Substitutions in a nanobody against Cupin

A phenylalanine stands out from one strand of the target protein, Cupin, with an arginine two places along. The surrounding site mixes hydrophobic side chains with charges of both signs, and the binder facing it here is a nanobody. All structures and outcomes below come from computation, and none has been measured in an experiment.

Target sequence: MPTRARPDTPQALHLPRLAQGTPGEWVRLPGGNVQVVTLSGTLTGPATPGWLVCLTGEAVVDLPLNNFVRLRPGEGYHVTPEQPWTAFGTRDGTTLLLNAGESL

Starting nanobody: EVQLVESGGGVVQPGGSLRLSCAASGFTFSDNTMYWYRQAAGIERELIASIDEDGEPNYADSVKGRFTISRDNSENTMYLQMNSLRAEDTGLYYCVKFYDSSDDGWLSDDRAHWGQGTLVTVSS

Folding the sequences together gives this model.
Amino acid sequence: MPTRARPDTPQALHLPRLAQGTPGEWVRLPGGNVQVVTLSGTLTGPATPGWLVCLTGEAVVDLPLNNFVRLRPGEGYHVTPEQPWTAFGTRDGTTLLLNAGESL
Amino acid sequence: EVQLVESGGGVVQPGGSLRLSCAASGFTFSDNTMYWYRQAAGIERELIASIDEDGEPNYADSVKGRFTISRDNSENTMYLQMNSLRAEDTGLYYCVKFYDSSDDGWLSDDRAHWGQGTLVTVSS
């Protein structure tokens, strides 16, 4: 008798909760170029180009030449390896998403 | 006009303590997250501490456990208590407030108001 595979139940991931389990460490999402991190102290950005997006909290992203951007929930900045960056969370549980892509 | 005036810097020996103050005016202090940056000679500015409207602090790893940020909304003043000071803490310390943003939906306008800074020198 053939074994019938059951359909997979669709499941969503709560990305900030996922990242909060390993503060300061990037968590790579399955099947793609997306990773998330909950900030703990100052995070040195990876040399991965892409869109950096704040999911919760608020971050200050320091850039070369004393430049910076502030990311509030829903705000994004395109990061590149040519501009090394750090991120600092100004609220507990600040979570960033990096959608890796090509340099602009 | 927004004004931020830092004070309390000085010369101390390693292991010593200082308390910095930032007197603020020209905006609603209690509605704003406040920041401490520092800058050593030849190095880019470093964000070391923030305190939000609810008094929740956050610290860079380089100062966590040694520095304590606090605020007194009734006096429009922010403080930085610096303990166990080290030579690498030498630098100009700035109080910072970001502009109230006018956002058109494409980019944040993340300009900031900076004080003039207060000098901290840690040397034997």

In the starting model, the nanobody's CDR3 loop lies across target Val60, Phe68 and Arg70, while CDR2 meets the loop carrying target Thr90 and Arg91. The framework joins in, with Tyr37 hydrogen bonding to target Asp62 and Leu47 resting on target Val60 and Phe88. Each step makes substitutions in the best nanobody so far, the incumbent, and is compared with it.

The predicted outcome of p.Glu56Tyr, in CDR2, is no real change in binding. Glu56 sits near the like charge of target Asp92, whereas tyrosine hydrogen bonds to that residue and lies against it and Arg91. Nearby, binder Asn58 loses its hold on target Thr90 and bonds to the Gly89 backbone instead, so gains and losses may cancel. The incumbent stays.

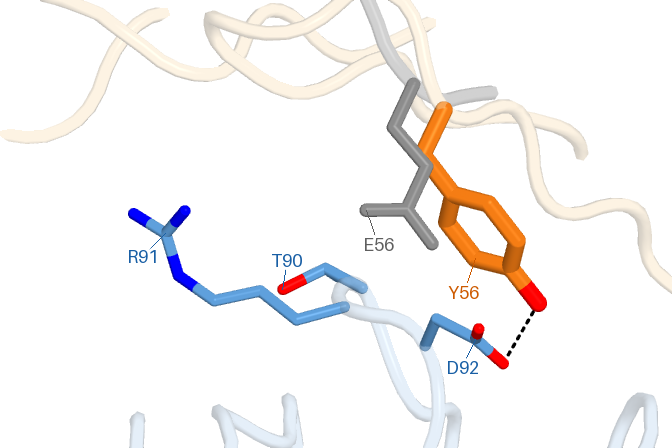
The p.Glu56Tyr substitution beside target Thr90, Arg91 and Asp92, with the old side chain gray, the new one orange and target residues blue. Throughout, dashed lines are the polar contacts of just the one model drawn; a bond that most other predictions lack is treated as absent in the text.

The CDR3 pair p.Phe98Val/p.Ser108Asp is flagged for lower predicted affinity. In the incumbent, Phe98 covers target Val60, Phe68 and Arg70, and Ser108 hydrogen bonds to target Glu75. The variant cannot be placed reliably, but valine would offer less surface and aspartate would face another acid. Neither is kept.

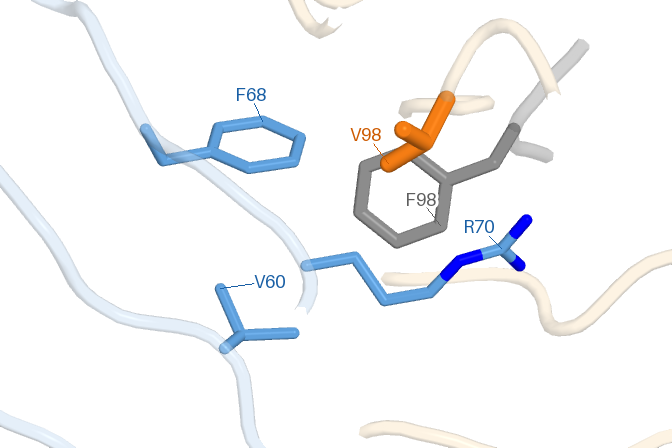
The p.Phe98Val substitution with target Val60, Phe68 and Arg70.

According to the prediction, p.Ser108Val binds better than the incumbent. Serine's hydrogen bond to target Glu75 gives way to packing against the same residue. A surface hydrogen bond competes with water, so a small hydrophobic group along the glutamate's carbons may be worth more. Val108 is carried forward.

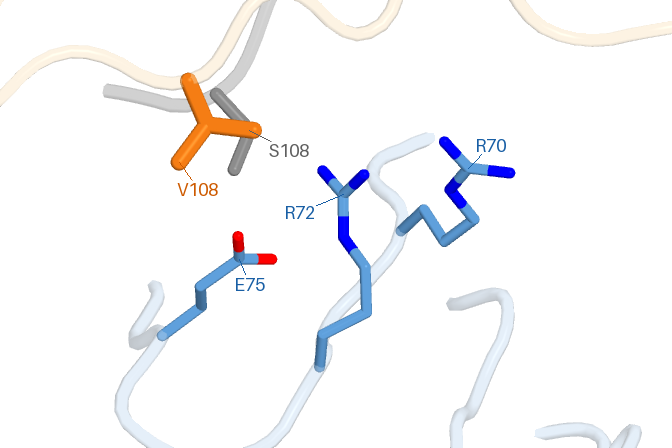
The p.Ser108Val substitution with target Arg70, Arg72 and Glu75.

In CDR2, p.Asp52Tyr/p.Tyr59Met is predicted to reduce affinity relative to the incumbent. Asp52 forms a salt bridge with target Arg91, which tyrosine merely leans on, and position 59 only grazes the target either way. Binder Glu53 also loses its bridge to Arg91, while binder Asp54 and Glu56 gain bridges. The original arrangement of acids may suit this arginine better, and the incumbent stands.

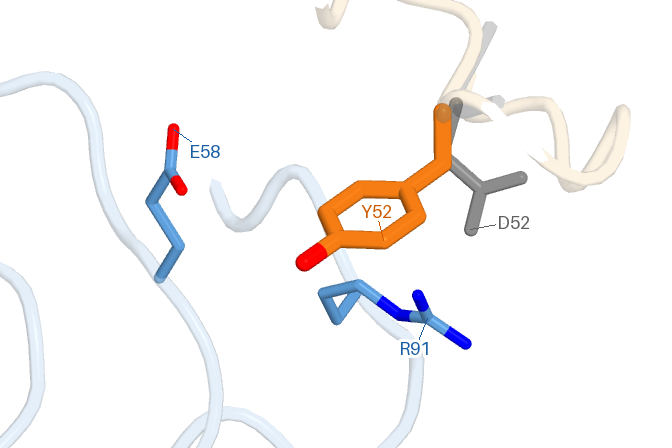
The p.Asp52Tyr substitution with target Glu58 and Arg91.

Next comes p.Glu56Asp/p.Ala112Ile, and the predicted call is enhanced binding. Neither acid at CDR2 position 56 holds a lasting contact here, and in CDR3 Ile112 meets target Phe68 as alanine does. Elsewhere, salt bridges appear from binder Arg45 to target Asp62 and from binder Asp100 to target Arg72, while binder Asp110 lets go of target Val69 and the Arg70 backbone. The benefit may therefore be indirect, and both substitutions are kept without either earning sole credit.

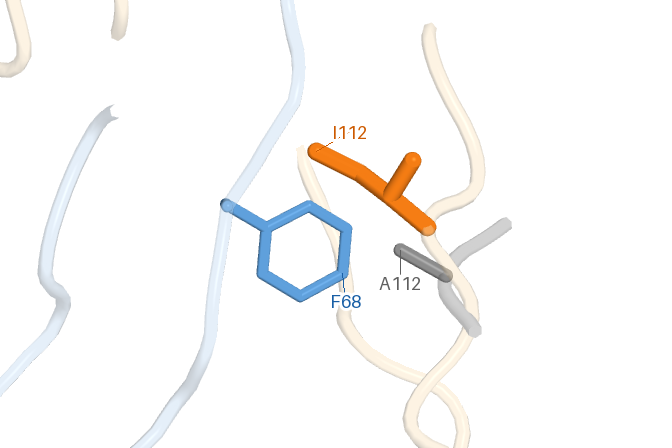
The p.Ala112Ile substitution with target Phe68.

In silico, p.Asn58Ser/p.Asp110Phe should lower affinity sharply. Asn58, in CDR2, lies against target Phe88 and Thr90 and bonds to the latter's backbone. Asp110, in CDR3, rests on target Phe68 and Arg70 and forms salt bridges with Arg70 and Arg72. No trustworthy pose emerges for the variant, though phenylalanine clearly could not supply that charge. The pair is dropped.

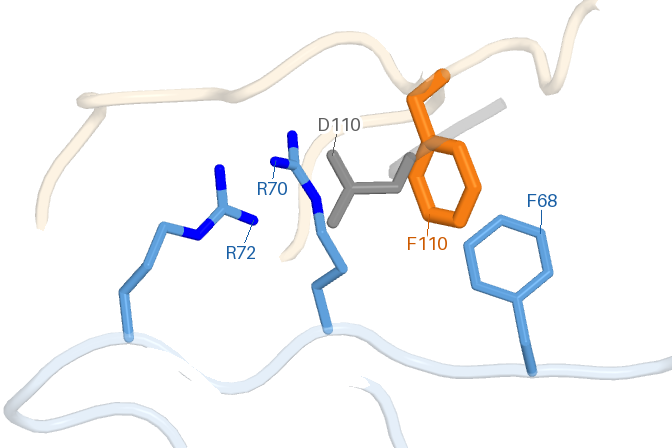
The p.Asp110Phe substitution laid onto the incumbent's pose, with target Phe68, Arg70 and Arg72.

The computed outcome of p.Thr33Glu/p.Asp110Leu is a large loss of binding. Thr33, in CDR1, hydrogen bonds to target Arg91, and a glutamate might in principle pair with that arginine. Leucine, however, removes the acid serving target Arg70 and Arg72. The variant's placement is too uncertain to show what either new residue does, and the incumbent remains.

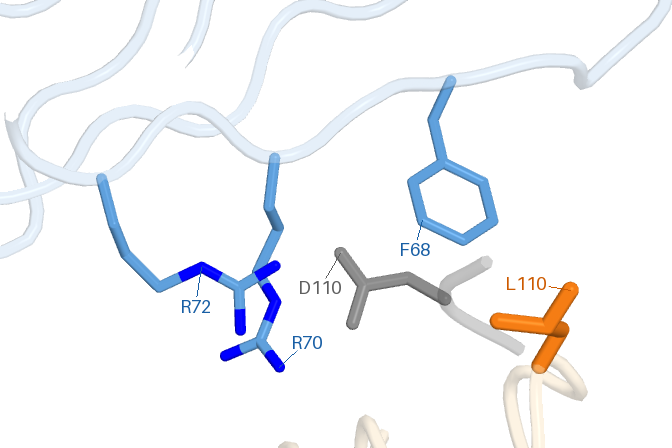
The p.Asp110Leu substitution overlaid on the incumbent's pose, with target Phe68, Arg70 and Arg72.

For p.Asn58Tyr/p.Asp110Glu, predicted affinity is far down, and the model settles on no dependable pose. This time the charge facing target Arg70 and Arg72 survives. Glutamate may be too long to sit as aspartate does, or tyrosine may crowd target Phe88 and Thr90 where asparagine fits. Both are set aside.

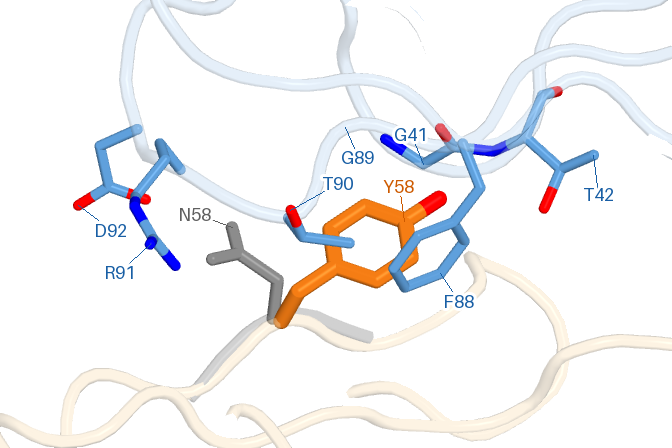
The p.Asn58Tyr substitution laid onto the incumbent's pose, with target Gly41, Thr42 and Phe88 through Asp92.

According to the prediction, the CDR3 variant p.Asp100Glu/p.Asp109Ile binds better than the incumbent. Position 100 keeps its salt bridge to target Arg72, and position 109 has no consistent partner before or after. The contacts do not explain the gain, although a longer reach or a shift in the loop's preferred shape could contribute. Both substitutions are carried forward.

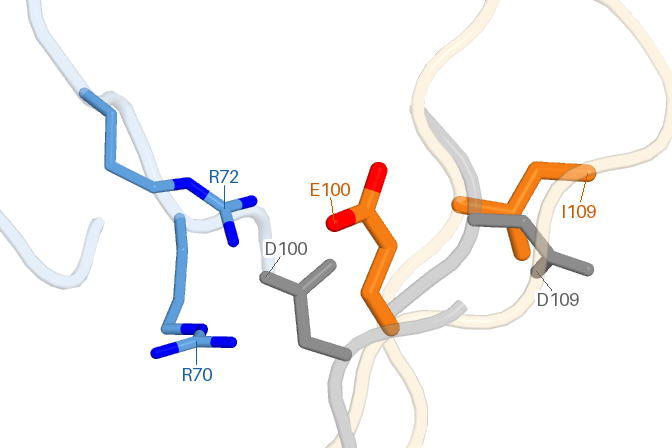
The p.Asp100Glu/p.Asp109Ile substitutions with target Arg70 and Arg72.

Compared with the incumbent, p.Ser50His/p.Ile112Val is predicted to reduce affinity greatly. Ser50, in CDR2, sits against target Thr90, and Ile112 against target Phe68. Valine trims just one carbon, while histidine puts a ring where a small side chain fits. Crowding near Thr90 is plausible, but without a reliable model of the variant it is a guess. Neither is kept.

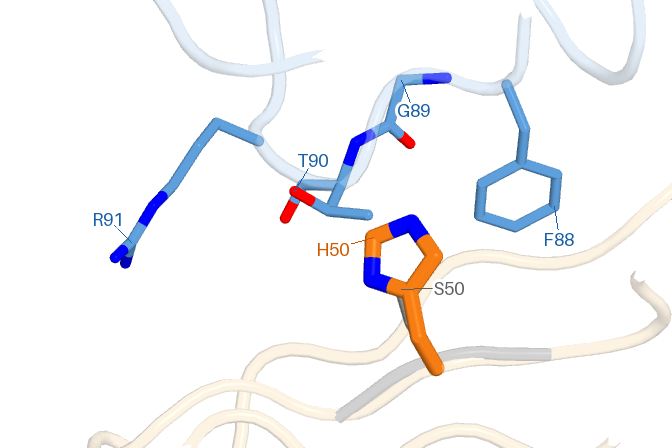
The p.Ser50His substitution overlaid on the incumbent's pose, with target Phe88, Gly89, Thr90 and Arg91.

The next step is p.Glu100Asp/p.Val108Trp, and the predicted call is much weaker binding. Asp100 bridges to target Arg70 as well as Arg72, and binder Tyr35 gains a hydrogen bond to target Glu58. Tryptophan, though, gives up valine's contact with target Glu75 and only brushes Gly76, suggesting that it is too bulky for the spot. The incumbent holds despite the variant's extra polar contacts.

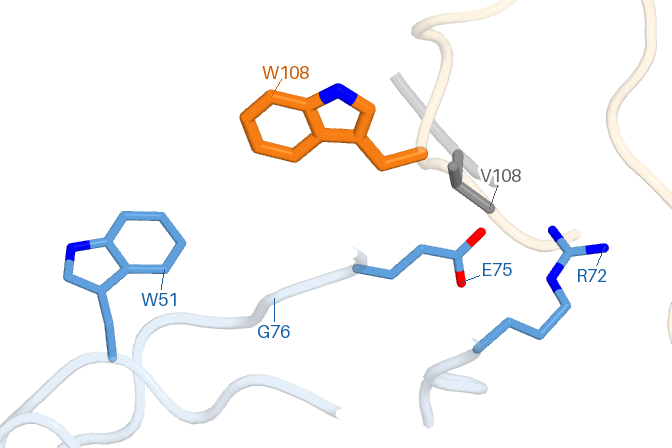
The p.Val108Trp substitution with target Trp51, Arg72, Glu75 and Gly76.

In silico, p.Glu100Asp/p.Val108Tyr should lower affinity. Asp100 retains the bridge to target Arg72, while tyrosine lies against target Glu75 and hydrogen bonds to both it and the Arg70 backbone. These contacts look favorable and do not account for the loss. With Asp100 common to this step and the previous one, tyrosine appears better tolerated than tryptophan, but the variant is still dropped.

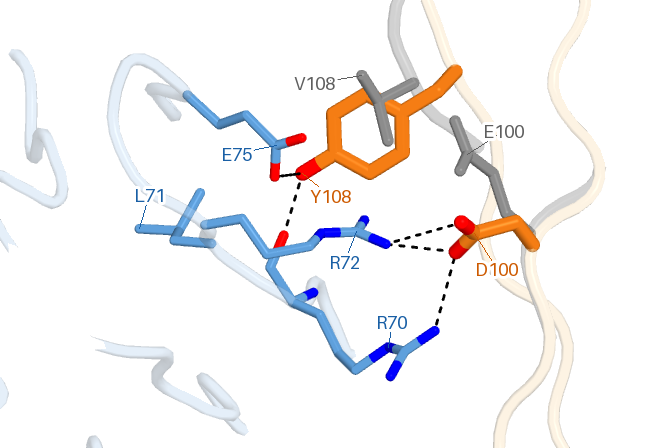
The p.Glu100Asp/p.Val108Tyr substitutions with target Arg70, Leu71, Arg72 and Glu75.

The predicted outcome of p.Glu100Asp/p.Asp110Asn is a loss of binding. Asparagine still rests on target Phe68 and Arg70 and bonds to the Arg70 backbone, but it forfeits the salt bridges to Arg70 and Arg72. Asp100 now reaches both arginines, where Glu100 reaches only Arg72. This suggests that charge at 110 matters, although the shorter acid at 100 may share the blame. The incumbent stays.

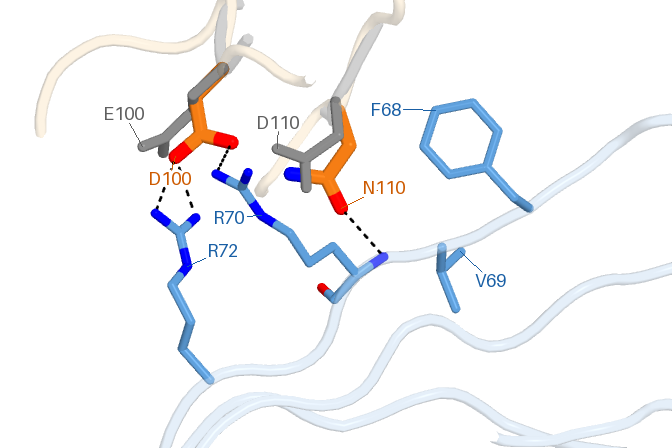
The p.Glu100Asp/p.Asp110Asn substitutions with target Phe68, Val69, Arg70 and Arg72.

With p.Phe98Ser/p.Ile112Leu, computed affinity falls steeply. Leucine maintains the contact with target Phe68. Serine offers a hydrogen bond to target Arg70 in place of a ring spanning Val60, Phe68 and Arg70, so uncovering that patch seems the likelier cause. Neither substitution goes forward.

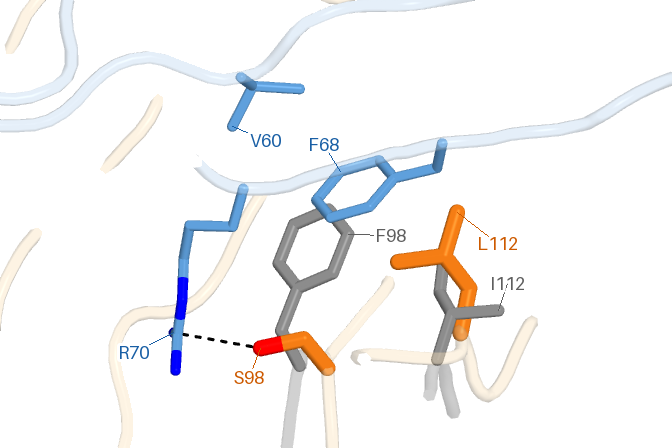
The p.Phe98Ser/p.Ile112Leu substitutions with target Val60, Phe68 and Arg70.

According to the prediction, p.Tyr35Leu/p.Ile112Ala binds better than the incumbent. Tyr35, in CDR1, presses on target Val60 and Thr90, which leucine hardly reaches. Alanine still meets target Phe68, and binder Asn58 loses its packing on target Thr90. The contacts offer no clear reason for a gain, though smaller side chains might let the surfaces settle more comfortably. This variant becomes the incumbent.

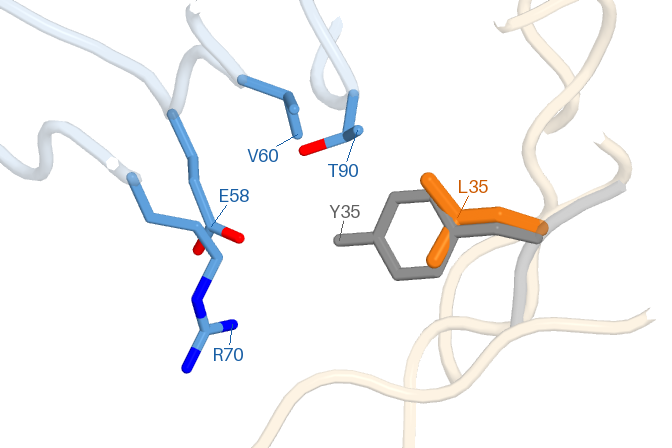
The p.Tyr35Leu substitution with target Glu58, Val60, Arg70 and Thr90.

Against that incumbent, p.Asn58Ser/p.Phe98Asp is predicted to reduce affinity severely. Asn58 lies on target Phe88, and Phe98 on target Val60, Phe68 and Arg70. The variant has no credible pose, but aspartate would bring a charge onto a largely hydrophobic patch, a cost the neighboring arginine may not repay. The pair is discarded.

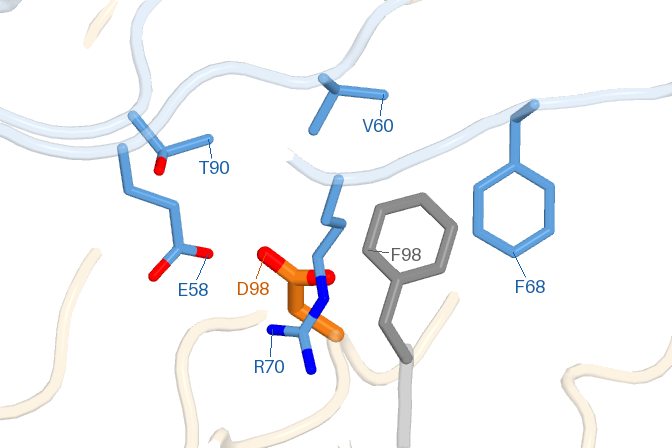
The p.Phe98Asp substitution laid onto the incumbent's pose, with target Glu58, Val60, Phe68, Arg70 and Thr90.

The best design of the series differs from the start by p.Tyr35Leu/p.Glu56Asp/p.Asp100Glu/p.Ser108Val/p.Asp109Ile, with position 112 back at alanine. It is predicted to bind far better than the start, and its interface is modelled with confidence.

Final nanobody: EVQLVESGGGVVQPGGSLRLSCAASGFTFSDNTMLWYRQAAGIERELIASIDEDGDPNYADSVKGRFTISRDNSENTMYLQMNSLRAEDTGLYYCVKFYESSDDGWLVIDRAHWGQGTLVTVSS

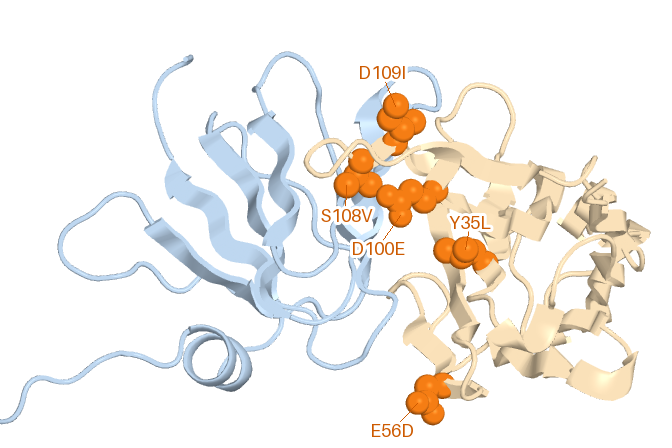
The whole final complex, with the target pale blue, the nanobody pale orange and side chains that differ from the start as orange spheres.

For this target, the predictions favor a hydrophobic center flanked by acids that meet the target's arginines. At the center, the binder's aromatic Phe98 covers target Val60, Phe68 and Arg70, with binder Leu47 on Val60 and Phe88 and binder Ala112 on Phe68. To one side, binder Asp110 pairs with target Arg70 and Arg72, and binder Glu100 with Arg72. To the other, binder Asp52, Glu53 and Thr33 hold target Arg91. Framework Tyr37 and Arg45 meet target Asp62 and Asn66, though no step tests them.

The clearest single preference is for a compact hydrophobic residue, valine, at binder position 108 against target Glu75. The other lessons come from paired substitutions and are less certain. They favor keeping binder Ser50 and Asn58 near target Thr90 and Phe88, and they allow leucine at 35 and either alanine or isoleucine at 112. They argue against shrinking Phe98, replacing Asp110 or Asp52, and adding rings at 50, 58 or 108. An extra hydrogen bond or salt bridge is not enough reason to keep a substitution, since several variants gain one and are still predicted to bind worse.